Q: What is the target, and where does the binder sit on it?

A: It is a bacterial GatB/YqeY domain-containing protein, possibly just one domain of it. The site is almost entirely helical and mixes hydrophobic side chains with charged ones. All structures and binding effects here are computed predictions, not laboratory measurements.

Q: The target sequence is: MSLKDTLAEDLKTAMRAGDEVRKSTLRLLLTAITKAEVPGEDDPGAGRQTLDDNHVIAVIAGQAKQRRQSIDAFTRARREDLVQIEQAELDVLQTYLPAQLSREEIAAEARKAVDETGASSPADKGKVMPVLMKRLGDRADGRTVNEVVTELLSGSSS

The starting design, a 63-residue minibinder, is: MSKEEKEELEKEVIEVAARKLERYEERFEVMKAEGEPPDSDKYAKKLYEKYSPLFKKVKKAAQ

Modelled complex:
């Protein structure tokens, strides 16, 4: 059973259970998947394409990333009411993704990238971030990675 | 917080709210195409109404 089929079945389950958060989150996700399956106007002969599981995971990860961005912005704006909404939706999406790297795991990878690039100060962050973000992909939130790298480059050595 | 930092945060808030509203608008268009009234998803409508003042307030101020 494909991941897309699992999402559709889970939507039906959420509808029967009256789980409004899960229902709304899964409906928006399935709409985003359907939109990604429609070829662009520059490719009129392609026809509709069913996404495989890896591409579905990429759509889910993008949706999760957007919610983490919203959480960060609403937290800084002191809108905890909106943070709660976004977090509940993120929790649903997270159940379908591969395990995310912990902050400690991100820090370990960031130390490797700092060593590899020869970065020694916050001014060198521009050398580290592209390498690290490409390596980590969707398993880490870019803001968290940025915070960790900034801490490493600003922190005292042990 | 400086005036510039507050303005930058407000832009971020609008951008994330606009992305949220866009997703609900797409959802509502799908519902219309399937013959289902958009207000049959009361949760989505409630969230749309909660986020839209953030977007409209700053748009109005920019005029």

How do they meet?

A: The binder's first helix lies against target Ser70, Phe74 and Arg76 and reaches Leu28 and Lys35. Its second helix meets target Val21, Leu82 and Ile85. Each variant mutates the binder and is compared with the parent sequence, the best design so far.

Q: Binder Lys20 forms salt bridges with target Glu86 and Glu89, near Arg67, while Ala33 has no steady contact. Suppose p.Lys20Arg + p.Ala33Glu were introduced. What would happen to binding?

A: It is predicted to improve, and this becomes the parent sequence. Arg20 keeps the same partners and Glu33 stays off the target. Arginine's broad charged group may suit the glutamates better, but neither mutation is tested alone.

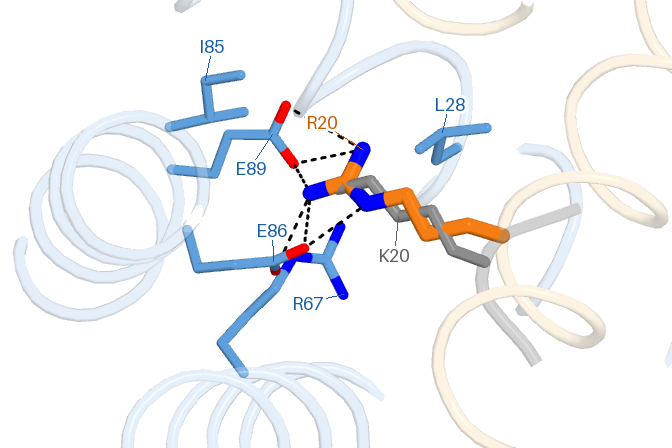
The p.Lys20Arg site, with the old side chain gray, the new one orange, and target Leu28, Arg67, Ile85, Glu86 and Glu89 blue. The close-ups each come from a single predicted structure, whose polar contacts are dashed; the discussion ignores those that don't recur across predictions.

Q: Binder Leu47 rests on target Ile85, and Leu54 on Phe74. I only have budget for variants that improve binding. Does p.Leu47Phe + p.Leu54Tyr qualify?

A: It doesn't; predicted binding goes down. Phe47 only grazes target Ile85 and Glu86, and Tyr54 only grazes Arg79 and Leu82. Introducing both rings may keep the second helix from seating closely, although binder Tyr43 gains a hydrogen bond to target Glu89.

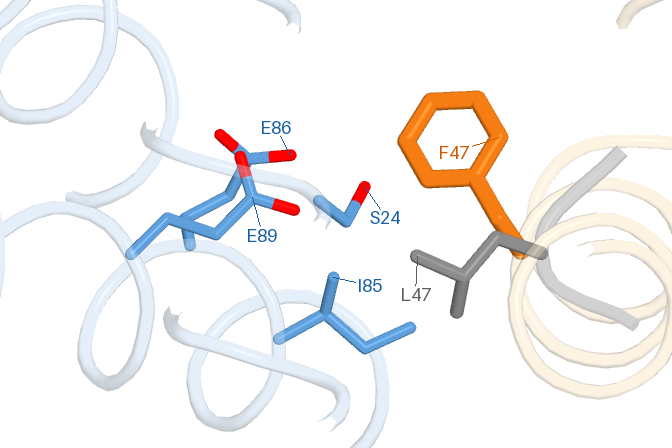
The p.Leu47Phe site beside target Ser24, Ile85, Glu86 and Glu89.

Q: Binder Glu26 pairs with target Lys35. Does p.Glu26Asp reduce how well the binder holds on?

A: No, the modelled hold becomes firmer, and the mutation is carried forward. Asp26 keeps the salt bridge and nestles against the lysine, which binder Glu29 now engages too. The shorter acid may position the lysine for both, apparently outweighing lost packing at binder Val13 and Tyr43.

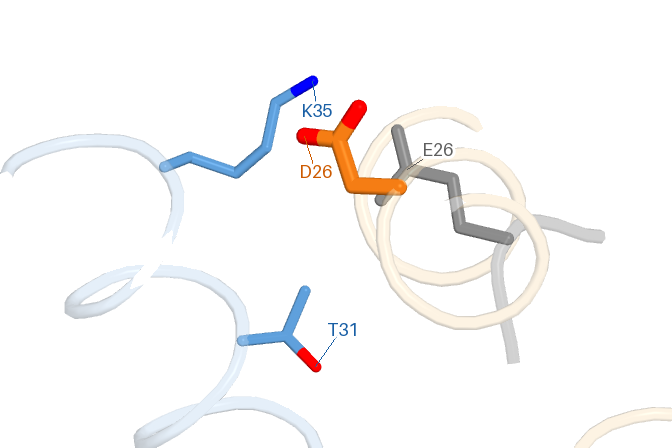
The p.Glu26Asp site beside target Thr31 and Lys35.

Q: Binder Leu9 lies against target Ala73, Arg76 and Ala77, and Asp26 pairs with Lys35. Does p.Leu9Ala + p.Asp26Thr impair binding?

A: Yes, severely in the prediction. Ala9 has no steady contact, and Thr26 touches target Lys35 without a salt bridge. Lost hydrophobic cover and lost charge could both contribute.

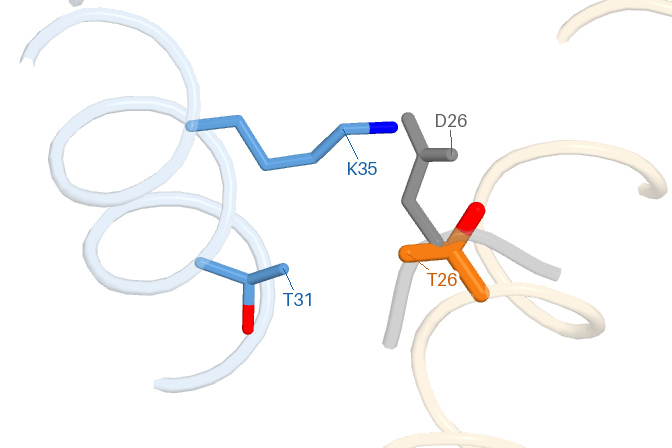
The p.Asp26Thr site beside target Thr31 and Lys35.

Q: Binder Glu8 has no steady contact with the target. What would p.Glu8Asp do?

A: Probably little to predicted binding, so the parent sequence stays. Asp8 also sits clear of the target and keeps the charge.

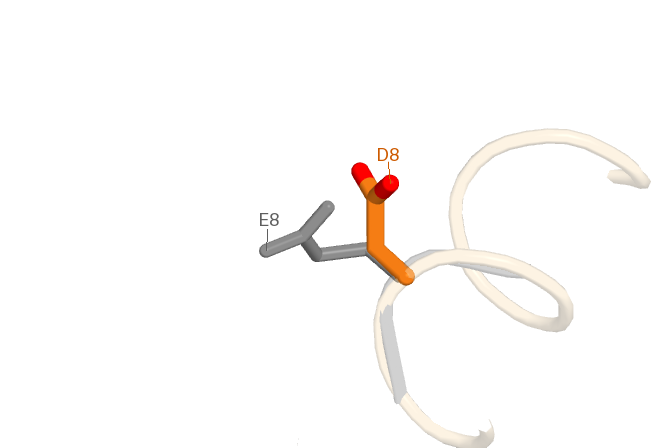
The p.Glu8Asp site, with no target residue close enough to draw.

Q: Binder Arg27 leans on target Leu28 and the like-charged target Arg27, while binder Tyr43 touches target Glu20 and Ser24. Does p.Arg27Tyr + p.Tyr43Leu earn a place in my budget?

A: No, computed binding falls. Tyr27 keeps the packing, adds target Thr31 and hydrogen-bonds to target Arg27. Leu43 touches target Glu20 and Val21 but leaves Ser24. Losing the ring at 43 may be the cost, though the contacts don't settle it.

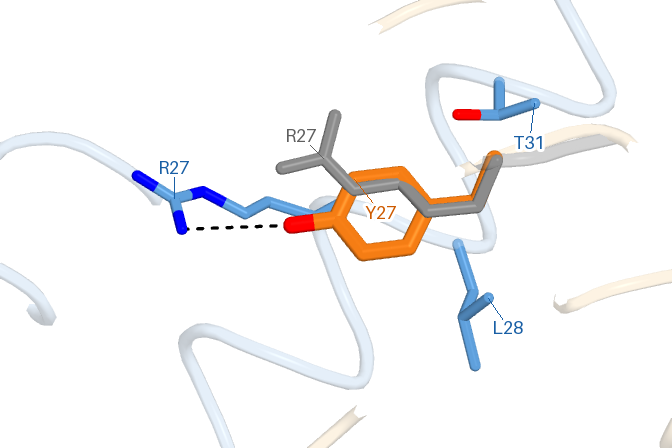
The p.Arg27Tyr site beside target Arg27, Leu28 and Thr31.

Q: Binder Glu12 forms a salt bridge with target Arg76 but sits near the acidic Asp72. Does p.Glu12Met loosen the hold?

A: Yes, the predicted hold is greatly reduced, and no reliable bound arrangement emerges. Methionine cannot pair with arginine, which suggests the salt bridge matters more than the nearby repulsion.

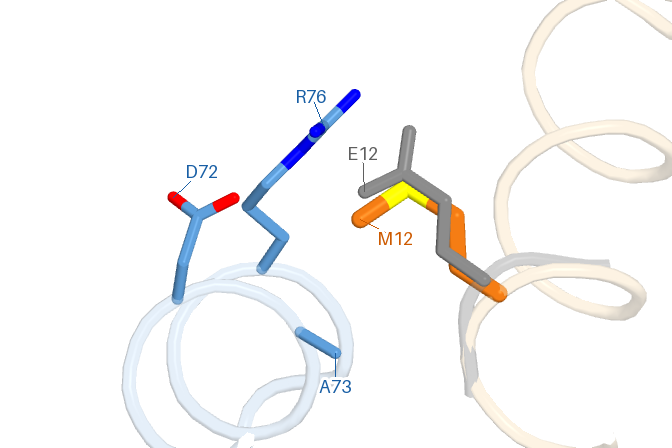
The p.Glu12Met site beside target Asp72, Ala73 and Arg76.

Q: Binder Pro37, in the loop, has no steady contact, and Leu54 touches target Phe74. Does p.Pro37Glu + p.Leu54Tyr impair binding?

A: No, it improves predicted binding and becomes the parent sequence. Tyr54 fits against target Phe74, Arg79 and Leu82 and hydrogen-bonds to Arg79, while Glu37 stays off the target. Binder Lys50 moves away from target Arg79 and loses its bridge to Asp81. Tyrosine plausibly suits this partly polar patch, and Phe47 may have hindered it earlier, but a contribution from the loop cannot be excluded.

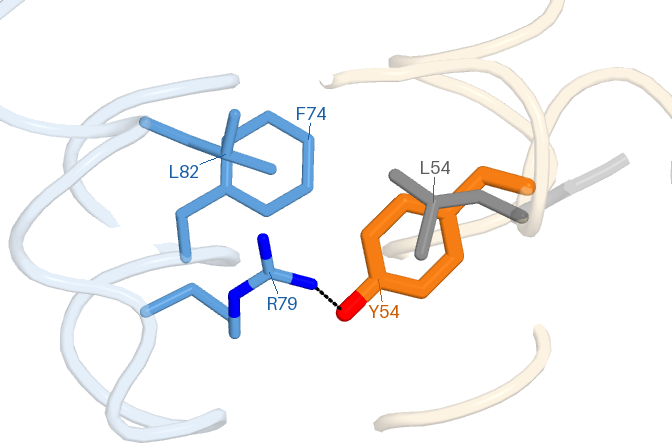
The p.Leu54Tyr site beside target Phe74, Arg79 and Leu82.

Q: Binder Arg27 still touches target Arg27 and Leu28, and binder Tyr43 now covers target Glu20, Val21 and Ser24. Suppose p.Arg27Ala + p.Tyr43Glu were introduced. What follows?

A: Binding is expected to weaken. Ala27 reaches only target Thr31, and Glu43 only Glu20, another acid. New salt bridges from binder Glu36 and Asp41 apparently cannot replace the lost packing.

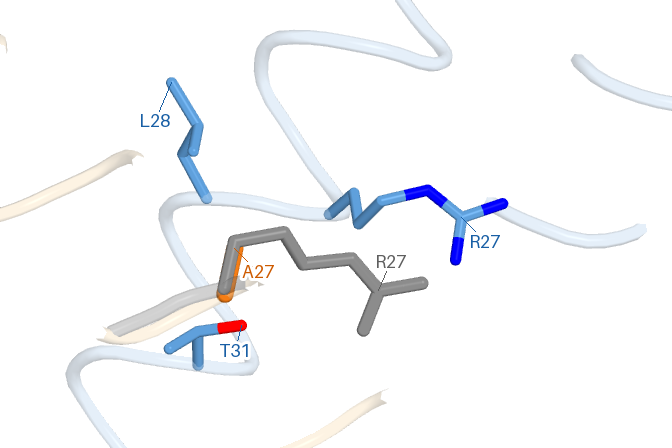
The p.Arg27Ala site beside target Arg27, Leu28 and Thr31.

Q: Binder Glu29 pairs with target Lys35, and Glu36 has no steady partner. Does p.Glu29Leu + p.Glu36Leu qualify as an improvement?

A: It doesn't; predicted binding is flat. Neither leucine settles on the target, but binder Glu22 takes over the bridge to target Lys35, which may cushion the loss.

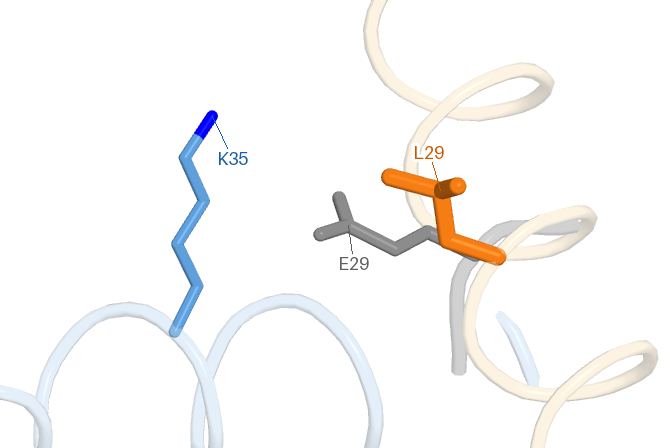
The p.Glu29Leu site beside target Lys35.

Q: Binder Arg23 hydrogen-bonds to target Gln66 and lies along Arg67, while binder Tyr43 covers target Glu20, Val21 and Ser24. Does p.Arg23Asp + p.Tyr43Arg reduce the hold?

A: Yes, the modelled hold drops sharply. Arg43 keeps its neighbors and adds a hydrogen bond to target Ser24 and a salt bridge to Glu89. Asp23 keeps target Gln66 but leaves Arg67, and binder Val16 and Arg19 lose target Gln69. Poorer seating of the first helix may outweigh the new bonds.

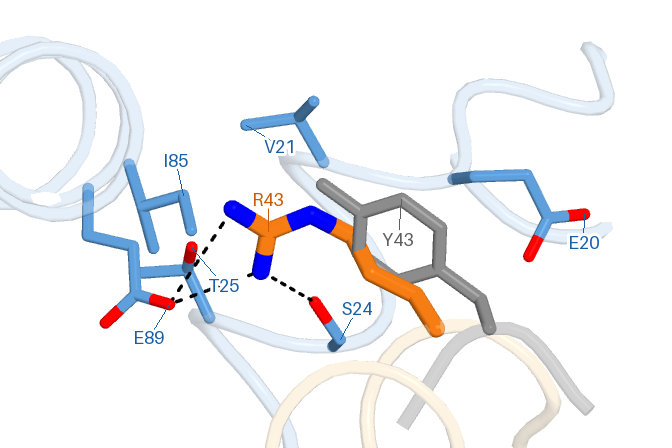
The p.Tyr43Arg site beside target Glu20, Val21, Ser24 and Glu89.

Q: Binder Leu9 covers target Ala73, Arg76 and Ala77, and Asp26 rests against Lys35. Does p.Leu9His + p.Asp26His impair binding?

A: Yes, predicted binding is badly impaired. His9 touches only target Arg76, and His26 trades Lys35 for Thr31. Binder Arg19 and Tyr24 lose contacts too. Histidine probably replaces neither leucine's hydrophobic fit nor aspartate's charge.

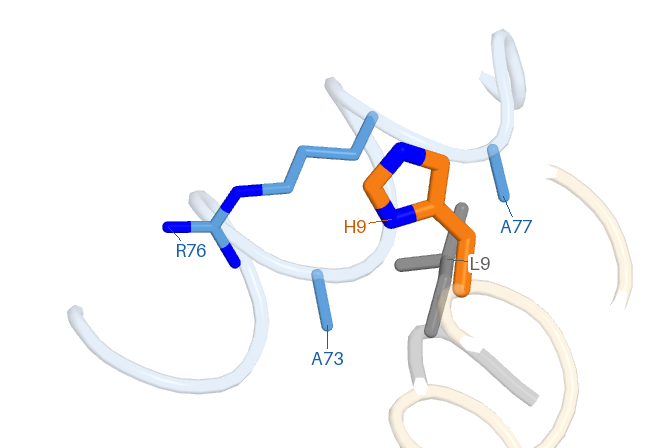
The p.Leu9His site beside target Ala73, Arg76 and Ala77.

Q: Binder Val16 sits among target Gln69, Ser70, Ala73 and Phe74. What would happen with p.Val16Ile?

A: Predicted binding would weaken. Ile16 retains only target Ser70 and Phe74. The space seems sized for valine, so even an extra methyl group may disturb the fit.

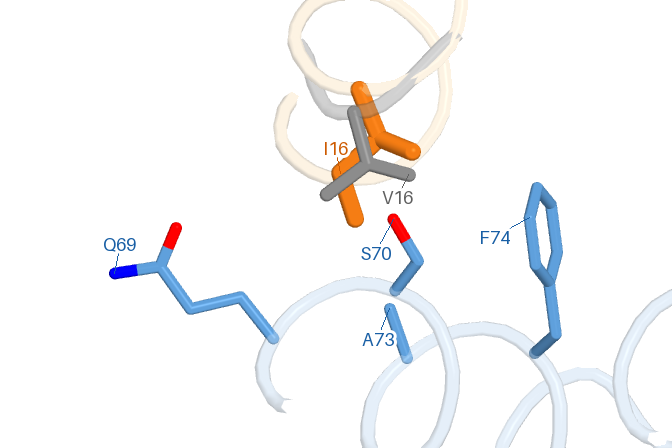
The p.Val16Ile site beside target Gln69, Ser70, Ala73 and Phe74.

Q: Binder Arg20 bridges target Glu86 and Glu89, and binder Arg27 touches target Arg27 and Leu28. Is p.Arg20His + p.Arg27Glu worth my budget?

A: No, computed binding falls steeply, leaving no trustworthy bound structure. Glu27 could in principle attract target Arg27, but the mostly neutral His20 probably cannot satisfy the glutamates. The two effects cannot be separated.

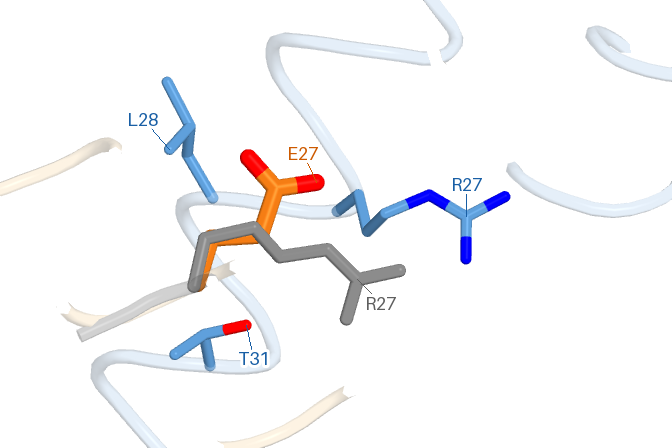
The p.Arg27Glu site beside target Arg27, Leu28 and Thr31.

Q: Binder Arg23 bonds to target Gln66 and touches the like-charged Arg67. Does p.Arg23Asn alone reduce the hold?

A: Yes, the predicted hold is reduced. Asn23 keeps the hydrogen bond but, like Asp23, loses contact with target Arg67. Arginine's long side chain seems to supply packing worth more than the repulsion costs.

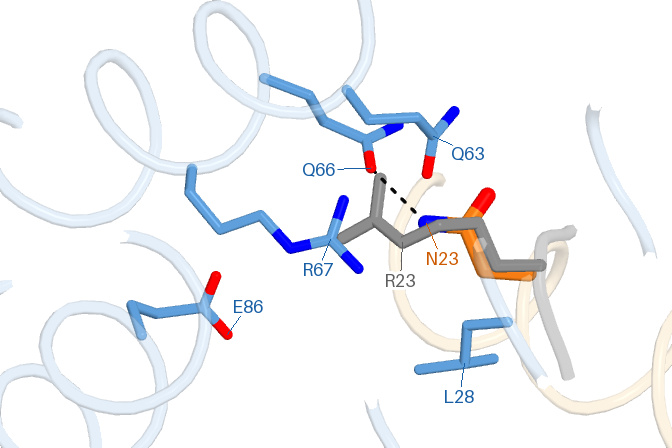
The p.Arg23Asn site beside target Gln66, Arg67 and Glu86.

Q: Binder Arg27 lies against target Arg27 and Leu28, and binder Leu47 against target Ile85. Does p.Arg27Ala + p.Leu47Tyr impair binding?

A: Yes, heavily in the model. Ala27 again reaches only target Thr31, while Tyr47 still touches Ile85. Lost packing at 27 and a bulky ring at 47 may both hurt, though the contacts don't explain so large a drop.

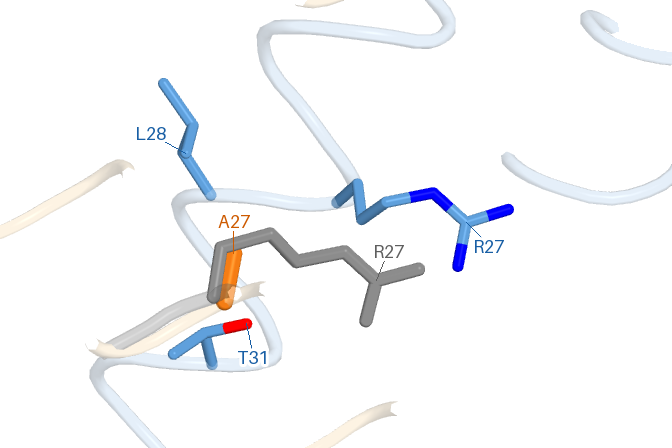
The p.Arg27Ala site with target Arg27, Leu28 and Thr31.

Q: Binder Leu9 spans target Ala73, Arg76 and Ala77. Suppose p.Leu9Phe were introduced. How would binding respond?

A: It is expected to weaken. Phe9 loses target Ala73, and binder Arg19 loses its hydrogen bond to target Gln69. Since alanine and histidine also cover less of this patch, leucine's shape probably matters along with its hydrophobicity.

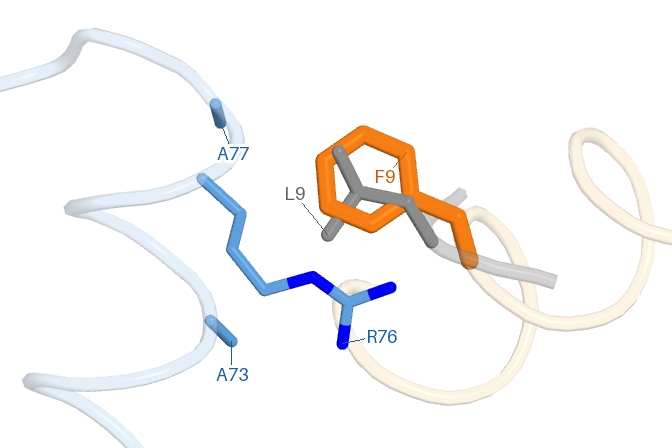
The p.Leu9Phe site beside target Ala73, Arg76 and Ala77.

Q: Binder Glu12 pairs with target Arg76 near Asp72, and binder Glu36 has no steady contact. Does p.Glu12Asp + p.Glu36Ser make my budget?

A: It doesn't; predicted binding is about level. Asp12 keeps the salt bridge and avoids target Asp72, while Ser36 stays off the target. Set beside the methionine result, this suggests charge matters more than length at 12.

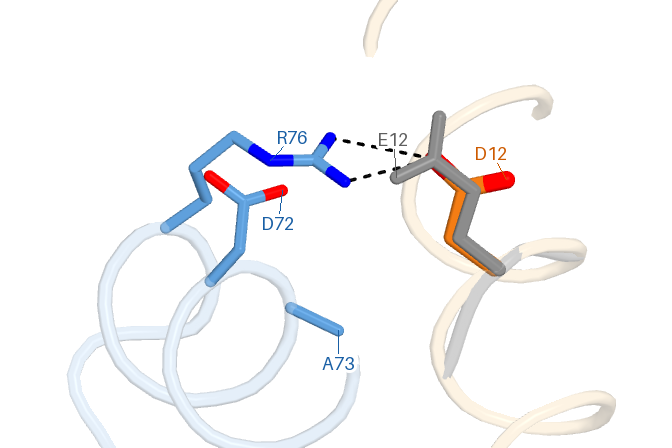
The p.Glu12Asp site beside target Asp72, Ala73 and Arg76.

Q: Binder Arg20 pairs with target Glu86 and Glu89, and binder Asp41 pairs with target Arg27 near Glu20. Does p.Arg20Asn + p.Asp41Tyr loosen the hold?

A: Yes, the predicted hold weakens greatly, and the binder cannot be placed with confidence. Both mutations remove a charge that forms salt bridges. The similar result with His20 points toward position 20, without isolating it.

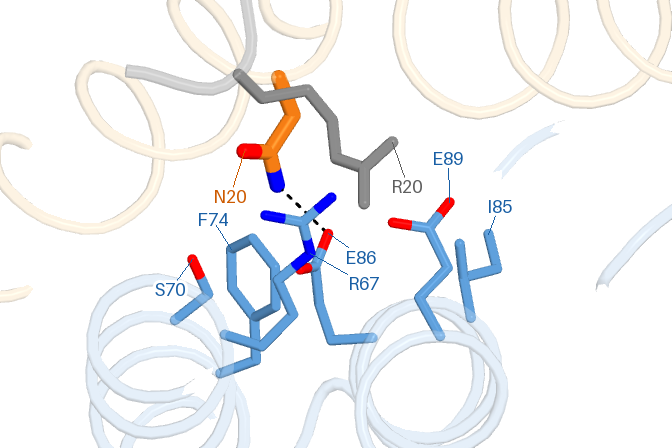
The p.Arg20Asn site beside target Arg67, Glu86 and Glu89.

Q: Which design is best overall?

A: The one carrying p.Lys20Arg + p.Glu26Asp + p.Ala33Glu + p.Pro37Glu + p.Leu54Tyr. It is predicted to bind far better than the start, with a confidently modelled interface.

Its sequence is: MSKEEKEELEKEVIEVAARRLERYEDRFEVMKEEGEEPDSDKYAKKLYEKYSPYFKKVKKAAQ

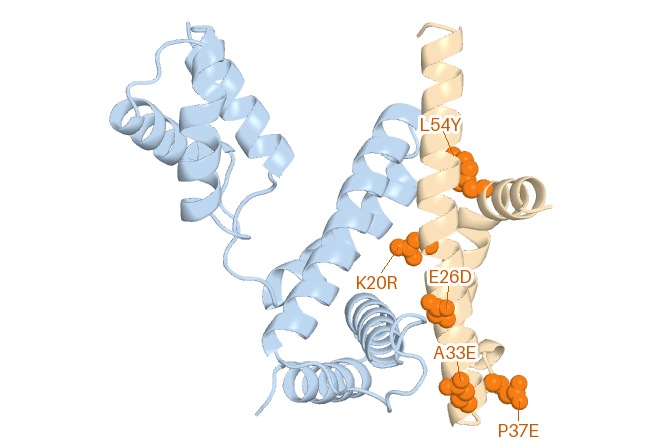
The whole final complex, with the target pale blue, the binder pale orange, and side chains that differ from the start as orange spheres.

Q: What does this target want from a binder?

A: The predictions favor closely sized hydrophobic side chains: binder Leu9 over target Ala73 and Ala77, binder Val16 beside target Phe74, and binder Leu47 on target Ile85. They also favor an acid at binder position 12 for target Arg76, arginine at 20 for target Glu86 and Glu89, and aspartate at 26 beside target Lys35.

The best design has tyrosines at 43, over target Val21 and Ser24, and at 51 and 54, around target Phe74 and Leu82. Its long arginines at 23 and 27 provide packing despite nearby positive charges. The evidence for 20, 27, 43, 47 and 54 comes from paired mutations, so it is less certain, and 51 is never varied.

The predictions argue against removing the charge at 12 or 20, enlarging 9, 16 or 47, and shortening 23 or 27 just to relieve repulsion. Binder positions 8, 29 and 36 look more forgiving.